Nanobody mutations at the YtxJ interface

Target, the bacillithiol system redox-active protein YtxJ: MLSEHVKELHKQEEWEEVLVRSQDHPVLLLKHSTTCPISARAYREFMAFVGSNASDPAQKMEYRIVKVIESRTLSRRIAEDTEVHHESPQVLLLDSGQVIQHTSHGKITRKRLLQWAQNPFG

Starting nanobody (VHH): QVQLVESGGGSVQAGGSLRLSCAASGSISSFEYVGWFRQAPGKEREGVAALRVANGRTYYANSVKGRFTVSLDNAKNTVYLQMNSLKPEDTALYYCAALVARGGRGRGIDDWDYWGQGTQVTVSA

Predicted complex (target, then binder):
Amino acid sequence: MLSEHVKELHKQEEWEEVLVRSQDHPVLLLKHSTTCPISARAYREFMAFVGSNASDPAQKMEYRIVKVIESRTLSRRIAEDTEVHHESPQVLLLDSGQVIQHTSHGKITRKRLLQWAQNPFG
Amino acid sequence: QVQLVESGGGSVQAGGSLRLSCAASGSISSFEYVGWFRQAPGKEREGVAALRVANGRTYYANSVKGRFTVSLDNAKNTVYLQMNSLKPEDTALYYCAALVARGGRGRGIDDWDYWGQGTQVTVSA
């Protein structure tokens, strides 16, 4: 069940909107595999981060998820548009239409995502 | 080949101000991002402020928001960091850096292409 702050991407147009929205605020996108235990842990870390970060009015970040198996064509387009090699699970931090941070698998942690929110260039 | 040269560092008491300058040997308009990083003794280098050249959008570490301002003077090919309300915790070697537009890579600290030699900022209590 998704948080009220997280929107799932299903359509190409929703991804195109993410690129537009990223001109105003960073967008954090999780590529999630619903059948993978590593992705299940990454999903919990992502949702824990969202729960604390979205309630901070100083943090103007948007959150998205794509289910990589159910939305395979969209997941492929995201990799093509961003030029970031597809992995699952994977998080992409988008700003101004570009990926400014990404990480995958076990490196997807609440701590790392908080660090990105505090200092998006490291 | 691009060279970045920082200046304006020095010693100041807490609450004071300094302005750092970064002169670039190549056109700044060719970069995607320009910015400032710092490294305190015994700590890892960290991002301080960045500016997206195409649209002027700025980014700050939360620890410096409201106190530091990054800006760009295209005519002088120079990036500035105005540092106000300085704290002892701001003591560090400050580096200017630039990132060239590219695909497939992130924009984290390890991905920036050009770095200056650094200018020391020391803030005494």

The site spans the target's strand region from D95 to H102, a loop around E83, and a helix end leading into N119, P120 and F121. Numbering is sequential along each chain, not by an antibody scheme. All structures and outcomes here are computed, and none is confirmed by experiment. Each variant is compared with the baseline, the best design so far.

1. What does W112F in the nanobody's CDR3 do? Prediction: the variant underperforms in silico. W112 rests against target F121, whereas the variant cannot be placed reliably on the target. The smaller ring may fill this space less well. The starting design remains the baseline.

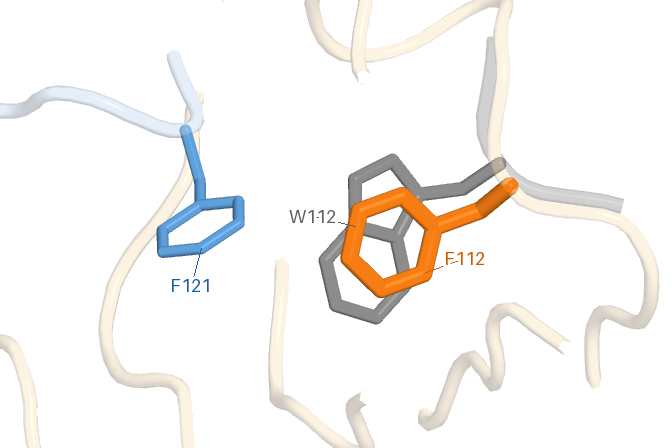
W112F is shown with target F121, with the old side chain gray, the new one orange and the target residue blue. Here and below, any dashes link polar atoms that lie close in one sampled model; only those that persist from model to model count as bonds in the text.

2. How do R57P in CDR2 and G106T in CDR3 fare together? Prediction: the predicted effect is strongly negative. R57 forms a salt bridge with target D95 and hydrogen bonds to the target backbone at Q23 and D24, while G106 grazes target V99, I100 and H102. The variant has no dependable binding geometry, and neither mutation can be blamed individually. The pair is dropped.

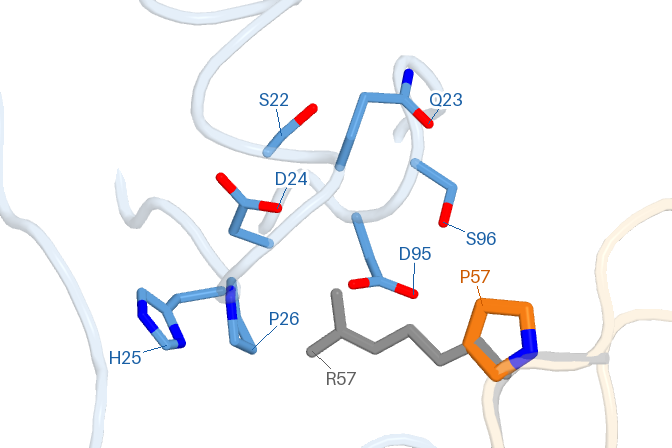
R57P is overlaid on the earlier design's pose, with target Q23, D24, D95 and S96.

3. What follows from Y33D in CDR1? Prediction: predicted affinity decreases sharply. Y33 lies against target F121, and with aspartate no clear complex emerges. A short, charged side chain is probably a poor substitute for tyrosine's ring. The baseline stands.

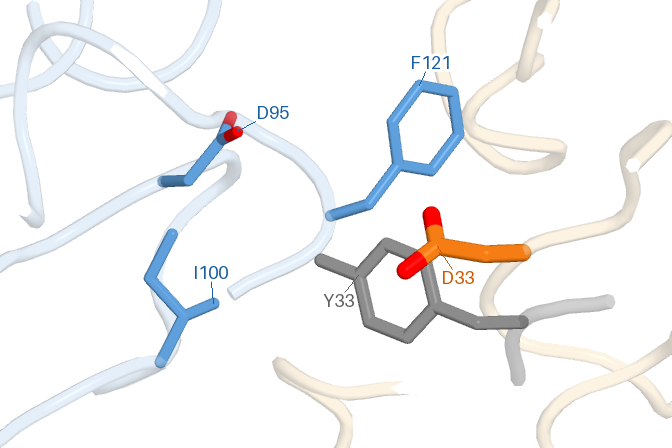
Y33D is shown with target D95, I100 and F121.

4. What about Y59D in CDR2? Prediction: the variant greatly underperforms in silico. Y59 hydrogen-bonds to target D95 and packs against target D95, P120 and F121, while the variant's placement is uncertain. Aspartate removes the aromatic surface and may repel the target's D95. The mutation is discarded.

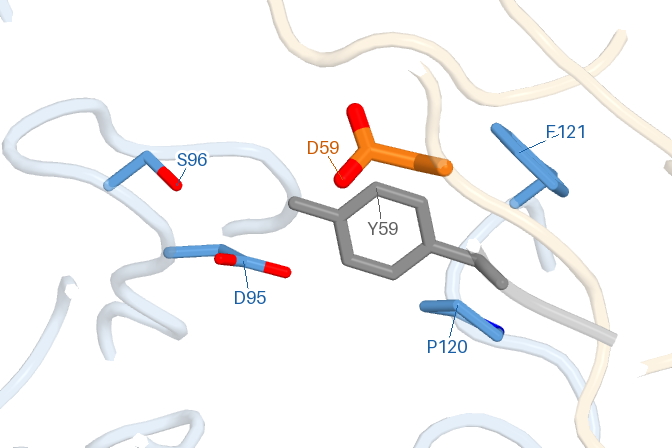
Y59D is shown with target D95, S96, P120 and F121.

5. What happens when CDR3 takes G103P and R107I? Prediction: predicted affinity increases greatly. Position 103 only brushes target E83, before and after. I107 gives up arginine's hydrogen bonds to target Q98 and V99, keeps the backbone pairing with target I100 and the packing against target I100 and F121, and adds target P120. Elsewhere, binder F37 meets target F121, binder Y59 shifts from target F121 to I100, and the binder's G104 backbone bonds to target H102. Binder Y33 and R52 stop packing against target F121 and S96, respectively. Isoleucine plausibly suits this nonpolar patch, and proline may stiffen the loop, but their contributions cannot be separated. Both enter the baseline.

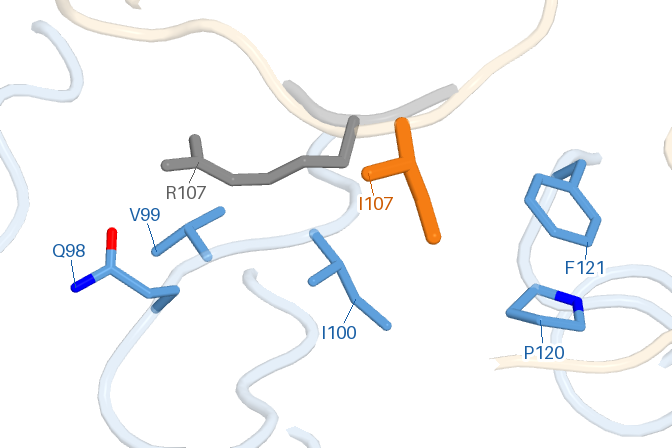
R107I is shown with target Q98, V99, I100, P120 and F121.

6. How does I107Y compare? Prediction: the predicted effect is strongly negative. Tyrosine keeps the contacts with target I100 and F121 and gains a hydrogen bond to target Q98, but loses target P120. Binder F37 and A61 also lose their packing against target F121 and N119, respectively, and binder N62 loses a hydrogen bond to target Q118. The bulky ring may unsettle the surrounding interface. I107 stays.

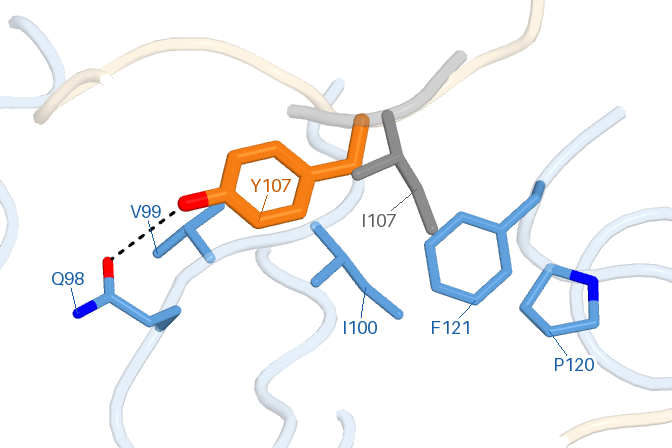
I107Y is shown with target Q98, I100, P120 and F121.

7. What does R57P do alone on the present baseline? Prediction: the variant outperforms in silico. The salt bridge to target D95 gives way to proline packing against target S96. Binder Y59 now bonds to the backbone of target D95 instead of its side chain, and binder N62 gains a hydrogen bond to the backbone of target A117. The adjusted fit apparently outweighs the lost charge pair. R57P is carried forward.

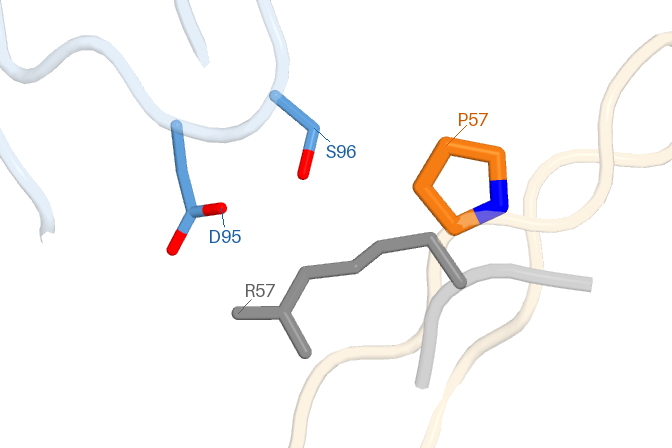
R57P is shown with target D95 and S96.

8. What is the effect of Y33W? Prediction: predicted affinity decreases steeply. Y33 now only skims target Q98 and I100, and tryptophan finds no consistent contact. Binder A61 also loses its packing against target N119. These small changes do not readily explain so large a drop. Y33 is retained.

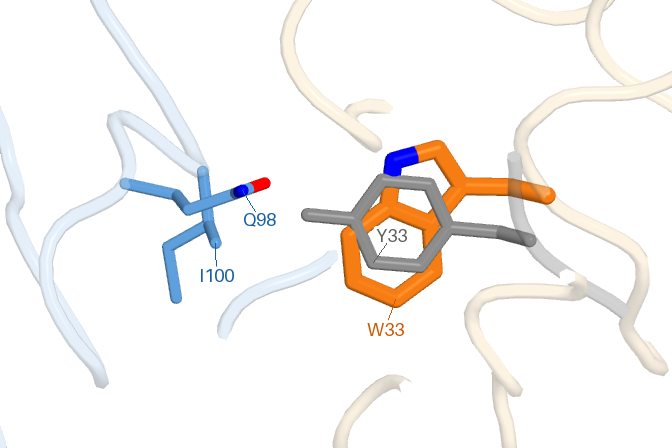
Y33W is shown with target Q98 and I100.

9. How does G104R in CDR3 fare? Prediction: the predicted effect is negative. Glycine's backbone hydrogen-bonds to the backbone of target E83 and to target H102. Arginine loses these bonds and merely grazes target E83, H85 and H102. The loop may need a conformation that glycine adopts most easily. The baseline is unchanged.

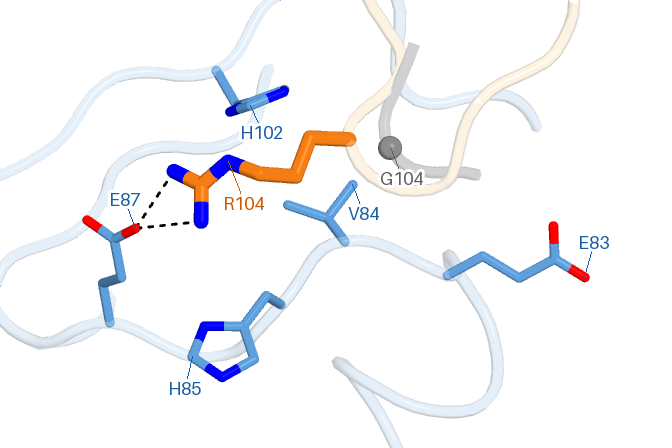
G104R is shown with target E83, H85 and H102.

10. What results from P103G with G104L? Prediction: the variant underperforms by a wide margin in silico. Position 103 stays at the fringe of target E83. L104 keeps the backbone bond to target H102 but loses the pairing with target E83, while binder R102 gains a hydrogen bond to the backbone of target V99. The lost pairing, a looser loop, or both could be responsible. Neither mutation is kept.

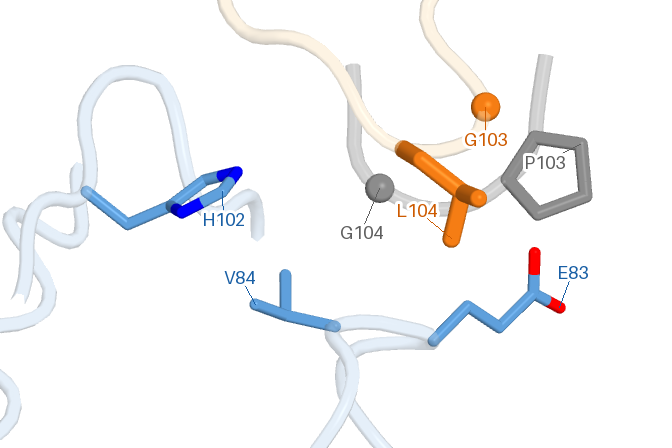
G104L and P103G are shown with target E83, V84 and H102.

11. What do A50F and R52S do in CDR2? Prediction: predicted affinity decreases greatly. In the baseline, A50 sits against target F121 and R52 against target Q98. The variant yields no trustworthy arrangement. Phenylalanine might crowd target F121, though shortening binder residue 52 could matter too. The baseline holds.

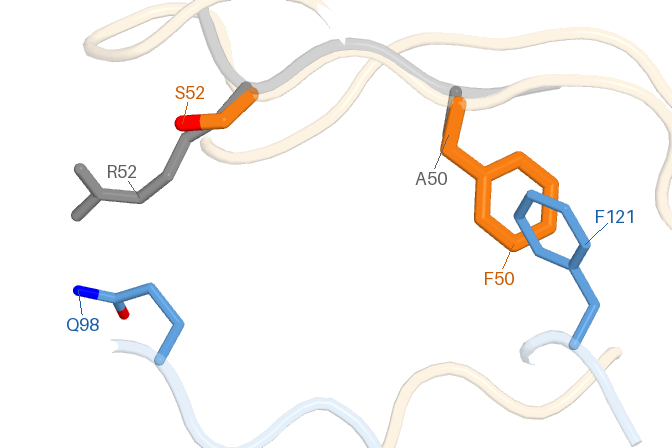
A50F and R52S are overlaid on the earlier design's pose, with target Q98 and F121.

12. What does I107M change? Prediction: the variant underperforms in silico. Like isoleucine in this baseline, methionine pairs with the backbone of target I100 and packs against target I100 and F121. However, binder Y59 loses its hydrogen bond to the backbone of target D95. Taken with tyrosine's result, this suggests that a compact, branched shape matters beyond hydrophobicity. Isoleucine remains.

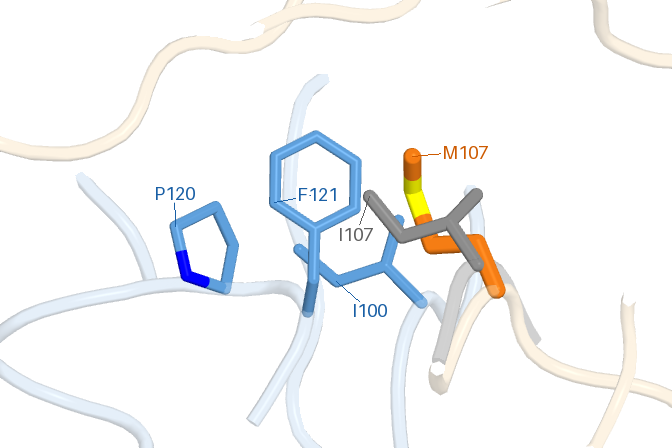
I107M is shown with target I100, P120 and F121.

13. How do R52N and G104F perform together? Prediction: the predicted effect is large and negative. N52 hydrogen-bonds to target Q98 where arginine packs against it. F104 leans on target V84 and H85 but lacks glycine's backbone bonds to target E83 and H102. This fits a preference for glycine, although R52N may share the blame. Both are set aside.

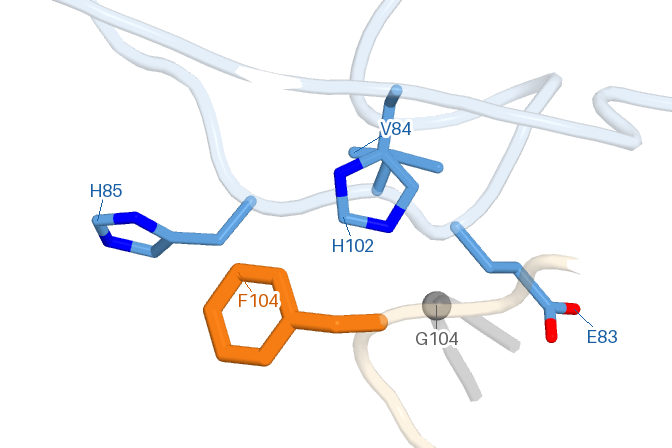
G104F is shown with target E83, V84, H85 and H102.

14. What does G106T do alone on this baseline? Prediction: predicted affinity increases. Glycine hardly reaches target V99 and I100, whereas threonine settles against target Q101 and H102. Binder R105 gains a hydrogen bond to the backbone of target V99, and binder I107 regains packing against target P120. Threonine's branched side chain may help seat CDR3 along the strand. G106T joins R57P in the baseline. The same pair greatly underperforms in silico on the starting design, so its effect appears to depend on G103P, R107I or both.

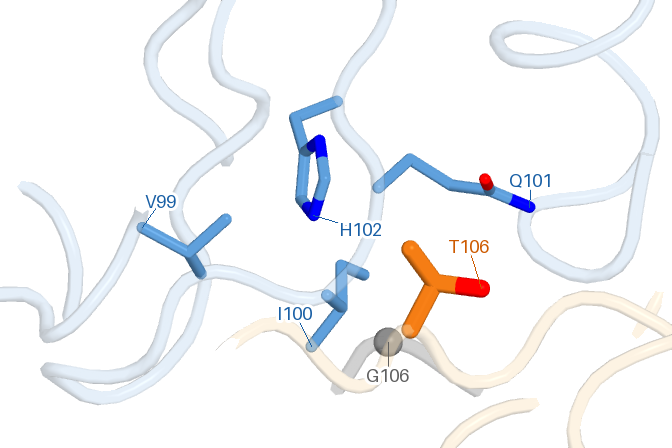
G106T is shown with target V99, I100, Q101 and H102.

15. What comes of R105P with G108N in CDR3? Prediction: the variant heavily underperforms in silico. R105 hydrogen-bonds to target Q98 and the backbone of target V99, while G108 lightly touches target I100, Q101 and F121. No reliable complex is obtained for the variant. Proline cannot donate arginine's hydrogen bonds, and asparagine may strain the loop, but neither explanation is isolated. The pair is rejected.

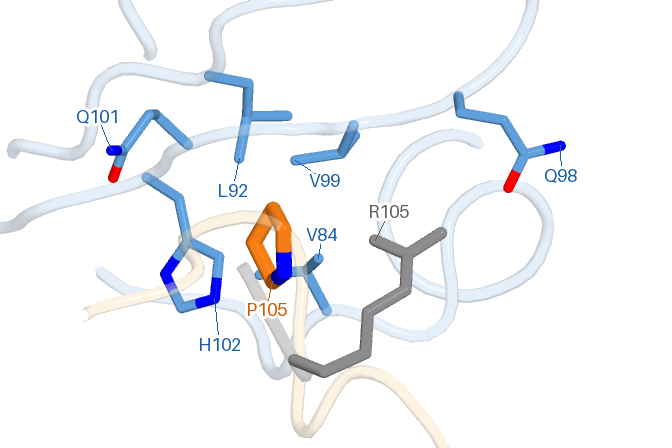
R105P is overlaid on the earlier design's pose, with target Q98, V99, Q101 and H102.

The best design overall is variant 14, carrying R57P, G103P, G106T and R107I. It far outperforms the start in silico, and its interface is predicted with confidence.

Final sequence: QVQLVESGGGSVQAGGSLRLSCAASGSISSFEYVGWFRQAPGKEREGVAALRVANGPTYYANSVKGRFTVSLDNAKNTVYLQMNSLKPEDTALYYCAALVARPGRTIGIDDWDYWGQGTQVTVSA

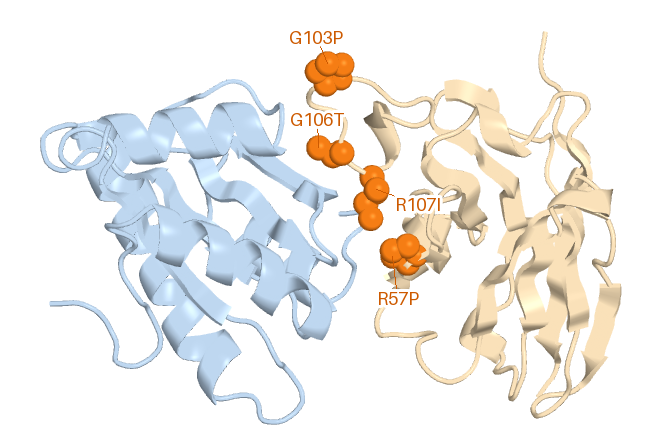
The final complex shows the target in pale blue and the binder in pale orange, with side chains that differ from the start as orange spheres.

What does this target want from a binder? The predictions favor close nonpolar packing around target I100, P120 and F121, supplied by binder F37, small A50, aromatic Y59 and compact, branched I107. They also favor backbone pairing from binder N62, G104, I107 and I109 to target Q118, E83, I100 and F121, respectively, with binder R105 donating hydrogen bonds to target Q98 and V99. Once the binder has P103 and I107, they favor proline at 57 against target S96 and threonine at 106 against target Q101 and H102.

On the binder, the predictions argue against replacing G104, putting tyrosine or methionine at 107, introducing aspartate at 33 or 59, enlarging Y33 to tryptophan, or shrinking W112 to phenylalanine. A50F with R52S and R105P with G108N are disfavored as pairs.